Nanobody edits against a DUF6894 domain-containing protein

The target is a DUF6894 domain-containing protein from Methylobacterium, and the binder is a nanobody; residues in each are numbered sequentially along the chain shown.

Target sequence: MPRFFIDLHDGTELVRDKDGYDLPSLEAARSQAVKIMTRIAQGLSDRPGRQDYIAAVRDDAGVVRMRFRVSLDAGPVG
Starting nanobody: QVQLVESGGGLVQPGGSLRLSCAASGSISSRSSRGWYRQAPGKQRELVAHILPFNITDYADSVKGRFTISRDNAKNTVYLQMNSLKPEDTAVYYCNEQSLGSVGPGIPGPGDSNSWGQGTQVTVSS

Predicted structure:
């Protein structure tokens, strides 16, 4: 079973995945990262301004295979 | 695995304050969600507060402005500071640890990757 690691980053702080996930494919790792980013996005609803969060999927060789970004840019129009 | 122990509950008068603590034994992933839920007699367990990575917090509308969730990673402990307590806040308070991406925004189910404490009673009464 391949192992993937999903690190999170907000521009100033890195949350490194020390445990990893045993997942059958890179596509499964993609789905896991999407679930994580969706959960983070739910917590942003009360925060004003621009916020960016990045997830990086690493394989067990330490190579980053994918990156995801969730961006919220909420402000008045006009 | 991970064991969660709540403390700090008790009896308090309306308008009073309590601070709940949830100490974890074992390794807690920094990518996990920690939270507090409560259950009053005859009611379903409900979310009180979450703390996510990057100190992203989320509160139930009924406690917003009165309760504050925080954590001390050095002690593996999550706190719930409860101010301006009301009789409606009377419940058993449970702490929770949950892997991110295991479930959606609802209460974790039995098949989810999560852990619960045994609960601490909070009673707000004259």
């Amino acid at each position: 079973m391949p192992r993937f690691f999903i690190d999170l980053h907000d521009g100033t702080e890195l949350v490194r995945d020390k445990d990893g996930y045993d997942l059958p494919s890179l596509e499964a790792a993609r789905s896991q990262a999407v679930k994580i980013m969706t959960r983070i996005a739910q917590g942003l609803s009360d925060r004003p301004g621009r916020q960016d969060y990045i997830a990086a999927v690493r394989d067990d060789a330490g190579v980053v295979r994918m990156r995801f970004r969730v961006s919220l840019d909420a402000g008045p129009v006009g | 695995q991970v064991q969660l122990v709540e403390s700090g509950g008790g009896l308090v008068q309306p308008g009073g304050s309590l601070r709940l603590s949830c100490a974890a034994s074992g390794s807690i992933s920094s990518r996990s969600s920690r939270g507090w839920y409560r259950q009053a007699p005859g009611k379903q367990r409900e979310l009180v507060a979450h703390i996510l990575p990057f100190n992203i917090t989320d509160y139930a509308d009924s406690v917003k402005g009165r309760f504050t969730i925080s954590r001390d990673n050095a002690k593996n402990t999550v706190y719930l500071q409860m101010n301006s307590l009301k009789p409606e806040d009377t419940a058993v308070y449970y702490c929770n640890e949950q892997s991110l991406g295991s479930v959606g925004p609802g209460i974790p189910g039995p098949g989810d990757s999560n852990s619960w404490g045994q609960g601490t009673q909070v009673t707000v009464s004259s």

No binding was measured here: the structures and every effect on affinity are model predictions.

The first mutant carried two edits to the starting design, which was the first incumbent: Phe54→Tyr in CDR2 and Leu100→Trp in CDR3. Its predicted affinity decreased sharply, and the incumbent stayed. Phe54 had packed against the target's Leu8, His9, Asp10, Glu13, Val15 and Tyr53, while Leu100 had packed on its Ile36 and Arg39. The model could not place either new side chain with confidence. Tyr adds a polar hydroxyl to a ring that sat among partly greasy neighbors, which may have hurt, but the two edits cannot be separated.

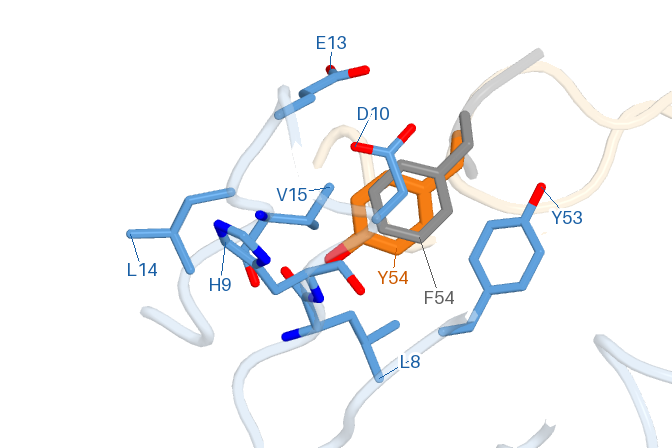
Phe54→Tyr laid onto the earlier design's pose, with the old side chain gray, the new one orange, and the target's Leu8, His9, Asp10, Glu13, Leu14, Val15 and Tyr53 blue. Here and below, any dashes link polar atoms that lie close in one sampled model; the text follows the consensus of the predictions, so the two can differ.

The next mutant combined Phe54→Arg with Gly101→Thr in CDR3. It scored far below the incumbent in the prediction and was dropped. Gly101 had only brushed the target's Gln32, Lys35 and Ile36, so Phe54 was the larger contact at stake. Neither replacement settled into a reliable position. Arg could in principle meet Asp10 and Glu13, but it gives up the aromatic ring that packed on Leu8, Val15 and Tyr53, a likely cost.

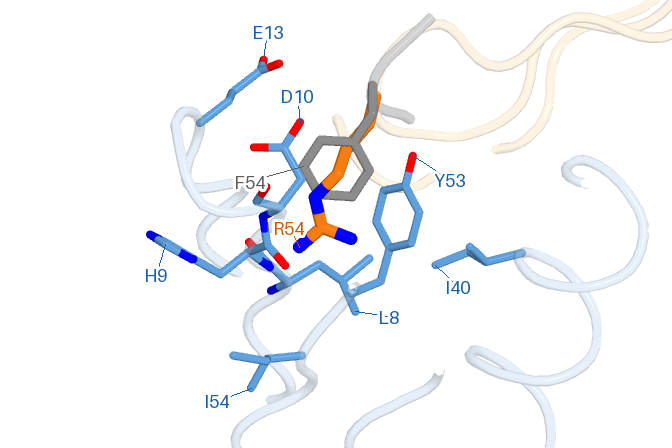
Phe54→Arg laid onto the earlier design's pose, with the target's Leu8, His9, Asp10, Glu13, Ile40, Tyr53 and Ile54.

Thr57→Gln in CDR2 and Gln98→Tyr in CDR3 were tried together. This mutant came out behind in the prediction, so the incumbent was kept. Thr57 had made only a marginal contact with the target's Gly43, and Gln98 had no steady contact at all. With both new side chains poorly resolved in the model, the contacts do not explain the loss.

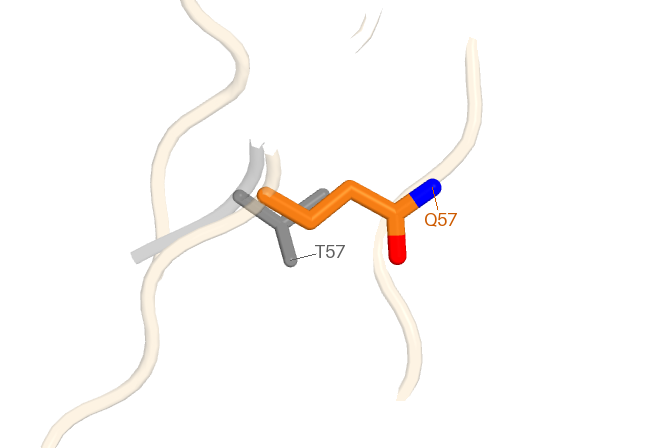
Thr57→Gln, with no target residue close enough to be drawn.

Another mutant paired Ser30→Trp in CDR1 with Phe54→Leu. Predicted binding was reduced, and the edits were not carried forward. Ser30 had lain at the edge of the target's Val15 and Arg16, and Phe54 still had its broad packing around Leu8 and Tyr53. Neither new residue was placed confidently. Leu stays greasy but is smaller and lacks the ring, so weaker packing is a plausible part of the result.

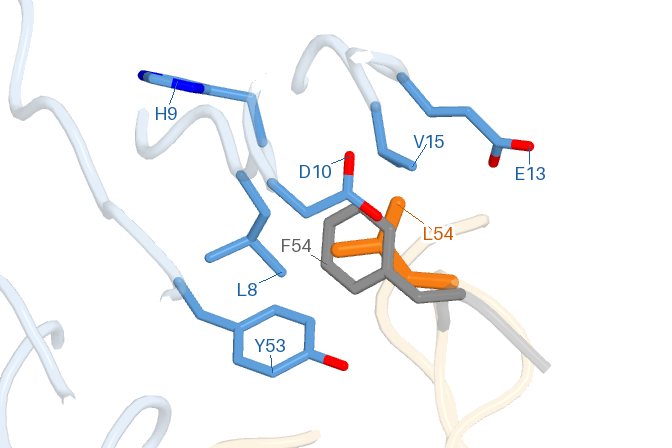
Phe54→Leu, with the target's Leu8, His9, Asp10, Glu13, Val15 and Tyr53.

Two CDR1 edits came next, Arg31→Tyr and Ser33→Asp. Predicted binding was essentially unchanged, and the incumbent was retained. Arg31 had formed salt bridges with the target's Asp17 and Asp19 and a hydrogen bond to Tyr21. Tyr31 kept a bond to Tyr21, added one to the backbone of Ile6, and packed on Leu8, Val15, Asp17 and Ile36. Asp33 gained a salt bridge with Arg39, which Ser33 had hardly met. The lost charge pairs may have offset these gains.

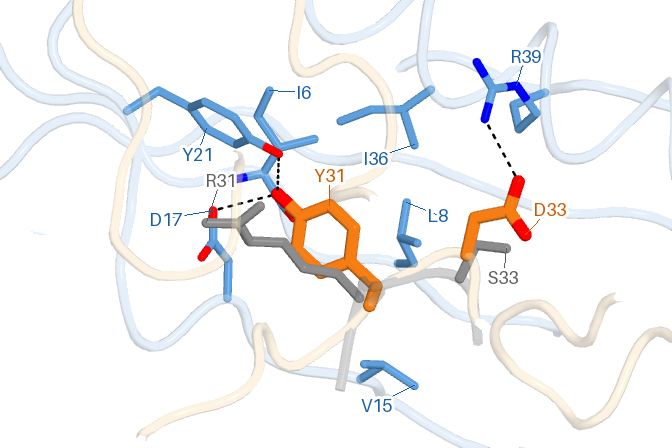
Arg31→Tyr and Ser33→Asp, with the target's Ile6, Leu8, Val15, Asp17, Tyr21, Ile36 and Arg39.

The following mutant carried Ser33→Glu in CDR1 and Asp112→Glu in CDR3. Its predicted affinity increased, and it became the incumbent. Glu33 both packed on the target's Arg39 and formed a salt bridge with it, where Ser33 had offered little. Glu112 gained a hydrogen bond to Gln32; Asp112 had made no steady contact. Opposite charges at position 33 and Arg39 offer a likely reason, though the second edit may have contributed.

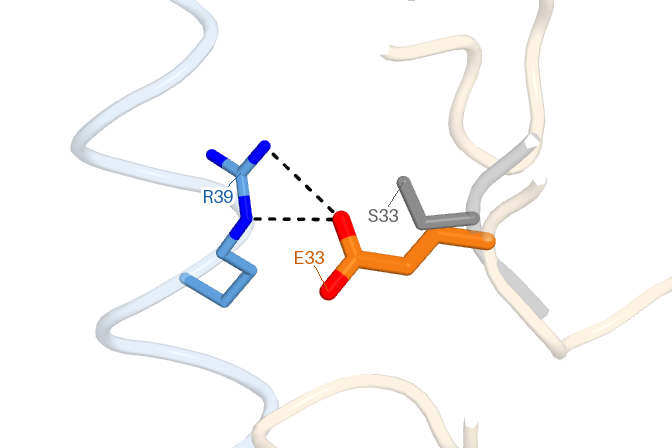
Ser33→Glu, with the target's Arg39.

On that background, Ile56→Thr in CDR2 was combined with Leu100→Glu in CDR3. The mutant fell far behind in the prediction, leaving the incumbent in place. Ile56 had packed on the target's Gly43, Leu44 and Tyr53, and Leu100 on Ile36, Arg39 and Ile40. The model gave no dependable position for either replacement. Both edits put polar groups where greasy side chains had packed, which probably cost contact, but their shares are unknown.

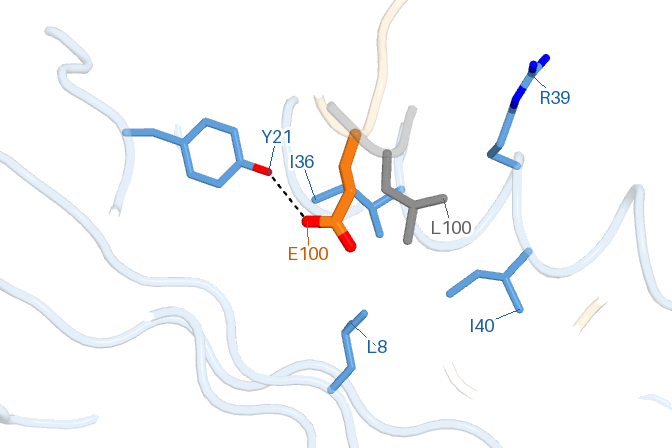
Leu100→Glu, with the target's Leu8, Tyr21, Ile36, Arg39 and Ile40.

Arg31→Leu in CDR1 and Pro105→Gln in CDR3 formed the next pair. Predicted binding was improved, and both edits were carried forward. Arg31 had by then held a salt bridge with the target's Asp17 and a hydrogen bond to Tyr21. Leu31 gave those up and packed on Ile6, Leu8, Asp17 and Tyr21. Gln105 only grazed Lys35, where Pro105 had had no steady contact. Greasy packing near Ile6 and Leu8 may have more than repaid the lost polar contacts.

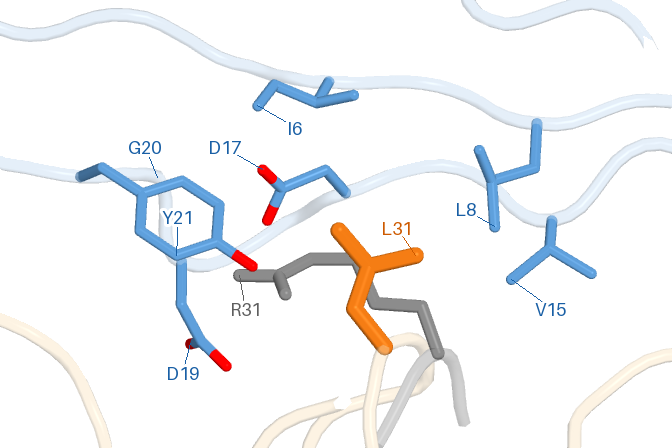
Arg31→Leu, with the target's Ile6, Leu8, Val15, Asp17, Asp19, Gly20 and Tyr21.

Next came Ser29→Arg in CDR1 with Asp58→Ile in CDR2. This mutant scored above the incumbent in the prediction and replaced it. Arg29 packed on the target's Asp19 and bonded to the backbone of Gly20, whereas Ser29 had hardly touched Asp19. Asp58 lost its salt bridge with Arg39, but Ile58 packed on Arg39, Gln42 and Gly43. Ser30 also gained a hydrogen bond to Asp19, and the backbone of Asn55 gained one to Arg47, while Leu100 lost packing on Arg39 and Ile40. The new contacts seem to have outweighed the losses; which edit mattered more is open.

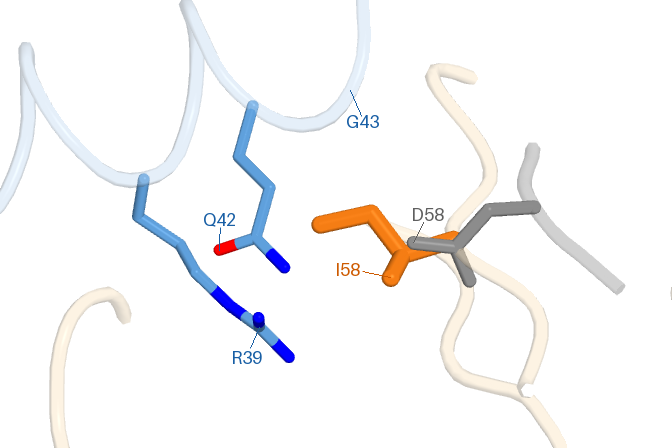
Asp58→Ile, with the target's Arg39, Gln42 and Gly43.

A CDR2 pair followed, His50→Gln and Pro53→Arg. Predicted affinity decreased, and the incumbent held. Position 50 stayed at the margin of the target's Arg39 with either residue. Arg53 packed on Val15, which Pro53 had only skimmed. Since contact was gained rather than lost, the contacts do not account for the drop.

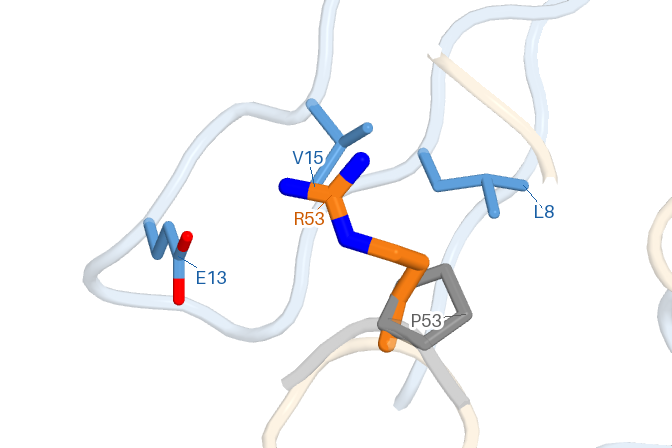
Pro53→Arg, with the target's Leu8, Glu13 and Val15.

Glu33→Ile and Ile58→Lys were then tested together. The mutant came out behind in the prediction and was set aside. Ile33 still packed on the target's Arg39 but lost the salt bridge, and Lys58 kept none of the packing on Arg39, Gln42 and Gly43. Bonds made elsewhere to Arg47, Asp46 and Lys35 also disappeared. Removing a negative charge and adding a positive one near Arg39 is a likely problem, though the edits were not separated.

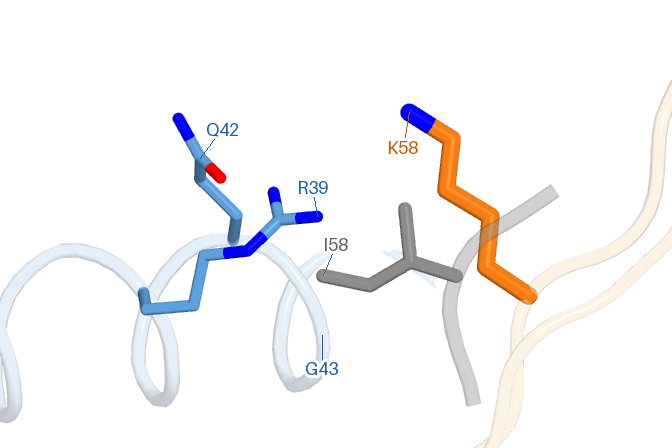
Ile58→Lys, with the target's Arg39, Gln42 and Gly43.

Leu52→Ile and Phe54→Asn, both in CDR2, made up another mutant. Predicted binding was reduced by a large margin, so neither edit was kept. Ile52 shifted its packing from the target's Arg39 to Ile40. Asn54 formed hydrogen bonds to Asp10 and the backbone of Glu13, but packed only on Asp10 and Tyr53. Those polar bonds probably did not make up for the lost ring and its wider packing.

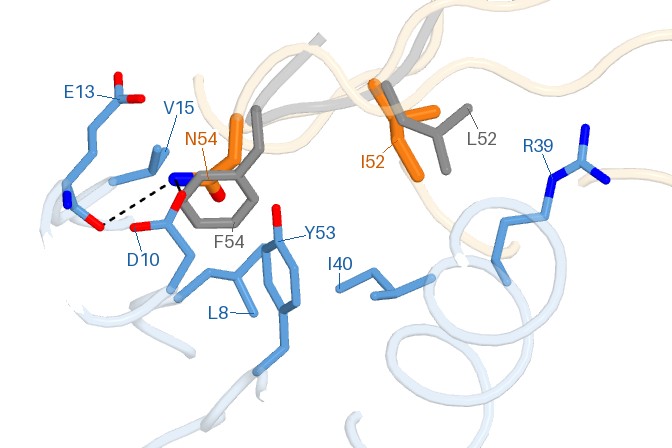
Phe54→Asn and Leu52→Ile, with the target's Leu8, Asp10, Glu13, Val15, Arg39, Ile40 and Tyr53.

The same two positions were edited again, as Leu52→Phe and Phe54→Leu. In the prediction the mutant scored below the incumbent, which stood. Phe52 packed on the target's Arg39 and added Ile40, and Leu54 touched all six residues that Phe54 had packed against. The backbone bonds from positions 54 and 55 to Arg47 were lost, as was Ile58's packing on Arg39. These losses may matter, but the listed contacts give no clear verdict on either edit.

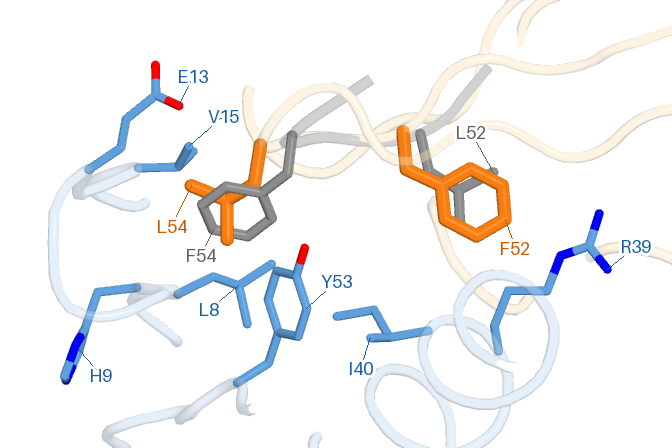
Phe54→Leu and Leu52→Phe, with the target's Leu8, His9, Glu13, Val15, Arg39, Ile40 and Tyr53.

Pro53→Trp was next joined to Phe54→His. The mutant's predicted affinity dropped steeply, and the incumbent remained. Trp53 packed on the target's Leu8, His9, Asp10, Val15 and Tyr53, much of the surface Phe54 had covered. His54 was left with hydrogen bonds to Asp10 and Glu13 and no packing. A more polar ring at 54 is a plausible weakness, even with a large aromatic beside it.

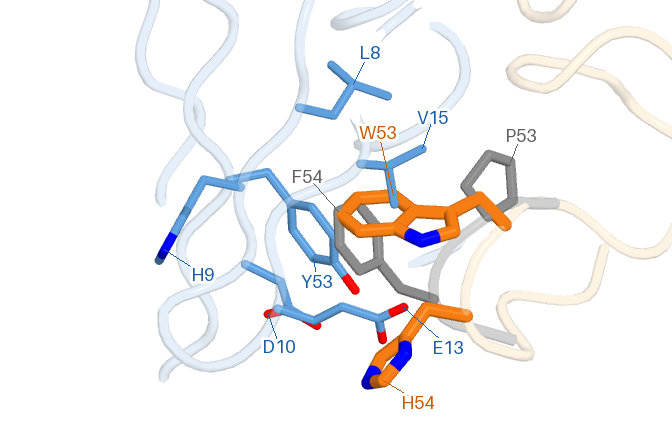
Phe54→His and Pro53→Trp, with the target's Leu8, His9, Asp10, Glu13, Val15 and Tyr53.

Phe54→Ile was paired with Gly111→Ala in CDR3. Again compared with the incumbent, this mutant was predicted to bind far less well, and it was not adopted. Ile54 kept its packing on the target's Leu8, His9, Asp10, Val15 and Tyr53 but lost Glu13 and the backbone bond to Arg47. Ala111 lost a slight contact with Tyr21 and Asp22, and Glu112 lost its salt bridge with Lys35. The missing aromatic ring may have contributed.

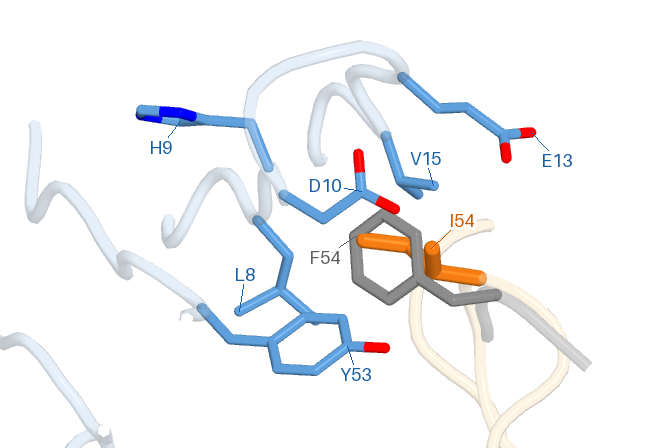
Phe54→Ile, with the target's Leu8, His9, Asp10, Glu13, Val15 and Tyr53.

The last mutant carried Phe54→Trp and Gly101→Tyr. It came out far behind in the prediction, and the incumbent was unchanged. Trp54 kept all of Phe54's packing and added the target's Ile40, but lost the backbone bond to Arg47. Tyr101 gained several contacts, including hydrogen bonds to Asp17 and the backbone of Ile6. Meanwhile Arg29 lost its packing on Asp19, Glu33 its packing on Arg39, and Glu112 its salt bridge with Lys35. Two bulkier side chains may have disturbed these neighbors.

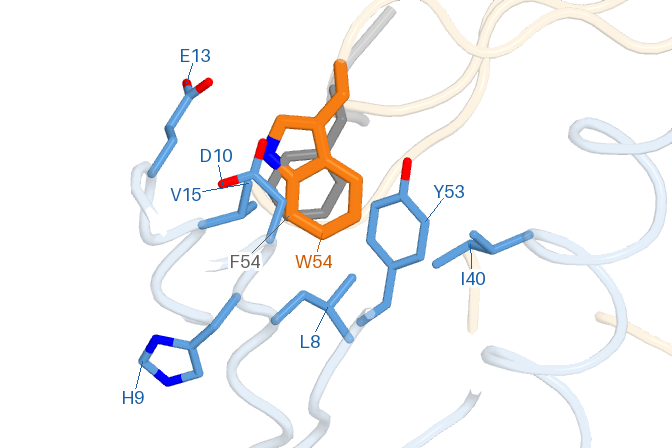
Phe54→Trp, with the target's Leu8, His9, Asp10, Glu13, Val15, Ile40 and Tyr53.

The overall best was therefore the mutant that added Ser29→Arg and Asp58→Ile to the earlier Ser33→Glu, Asp112→Glu, Arg31→Leu and Pro105→Gln. Its predicted binding was far better than the starting design's.

Final nanobody: QVQLVESGGGLVQPGGSLRLSCAASGSIRSLSERGWYRQAPGKQRELVAHILPFNITIYADSVKGRFTISRDNAKNTVYLQMNSLKPEDTAVYYCNEQSLGSVGQGIPGPGESNSWGQGTQVTVSS

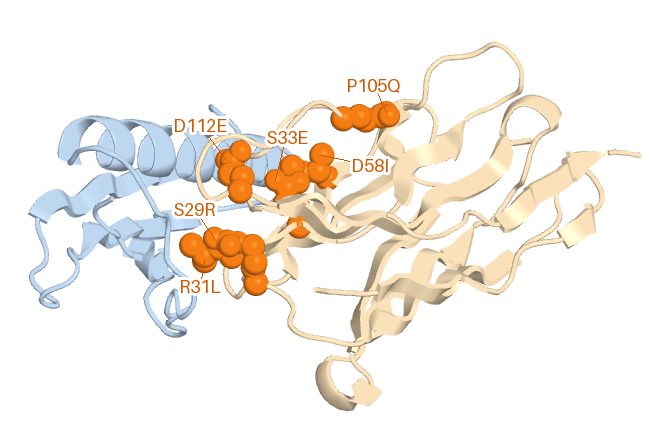
The whole final complex, with the target pale blue, the binder pale orange, and the side chains that differ from the start shown as orange spheres.

For this target, the predictions favor a binder with Phe at position 54, set among the target's Leu8, His9, Asp10, Glu13, Val15 and Tyr53. Tyr, Trp, His, Leu, Ile, Asn and Arg all came out behind there, though always alongside another edit. Greasy side chains also appear to suit position 56, against Gly43, Leu44 and Tyr53, and position 100, near Ile36. Leu at 31 and Ile at 58 came in with improved mutants, while Lys at 58 was in a weaker one. An acid at 33 suits Arg39: Glu arrived with a gain, Asp with no change. Arg29 beside Asp19, and Glu112 near Gln32 and Lys35, add fitting polar contacts. What to avoid, on these predictions, is trading the Phe54 ring for polar bonds, placing polar residues at 56 or 100, or judging an edit by its number of contacts alone. Because edits came in pairs, their separate effects remain uncertain.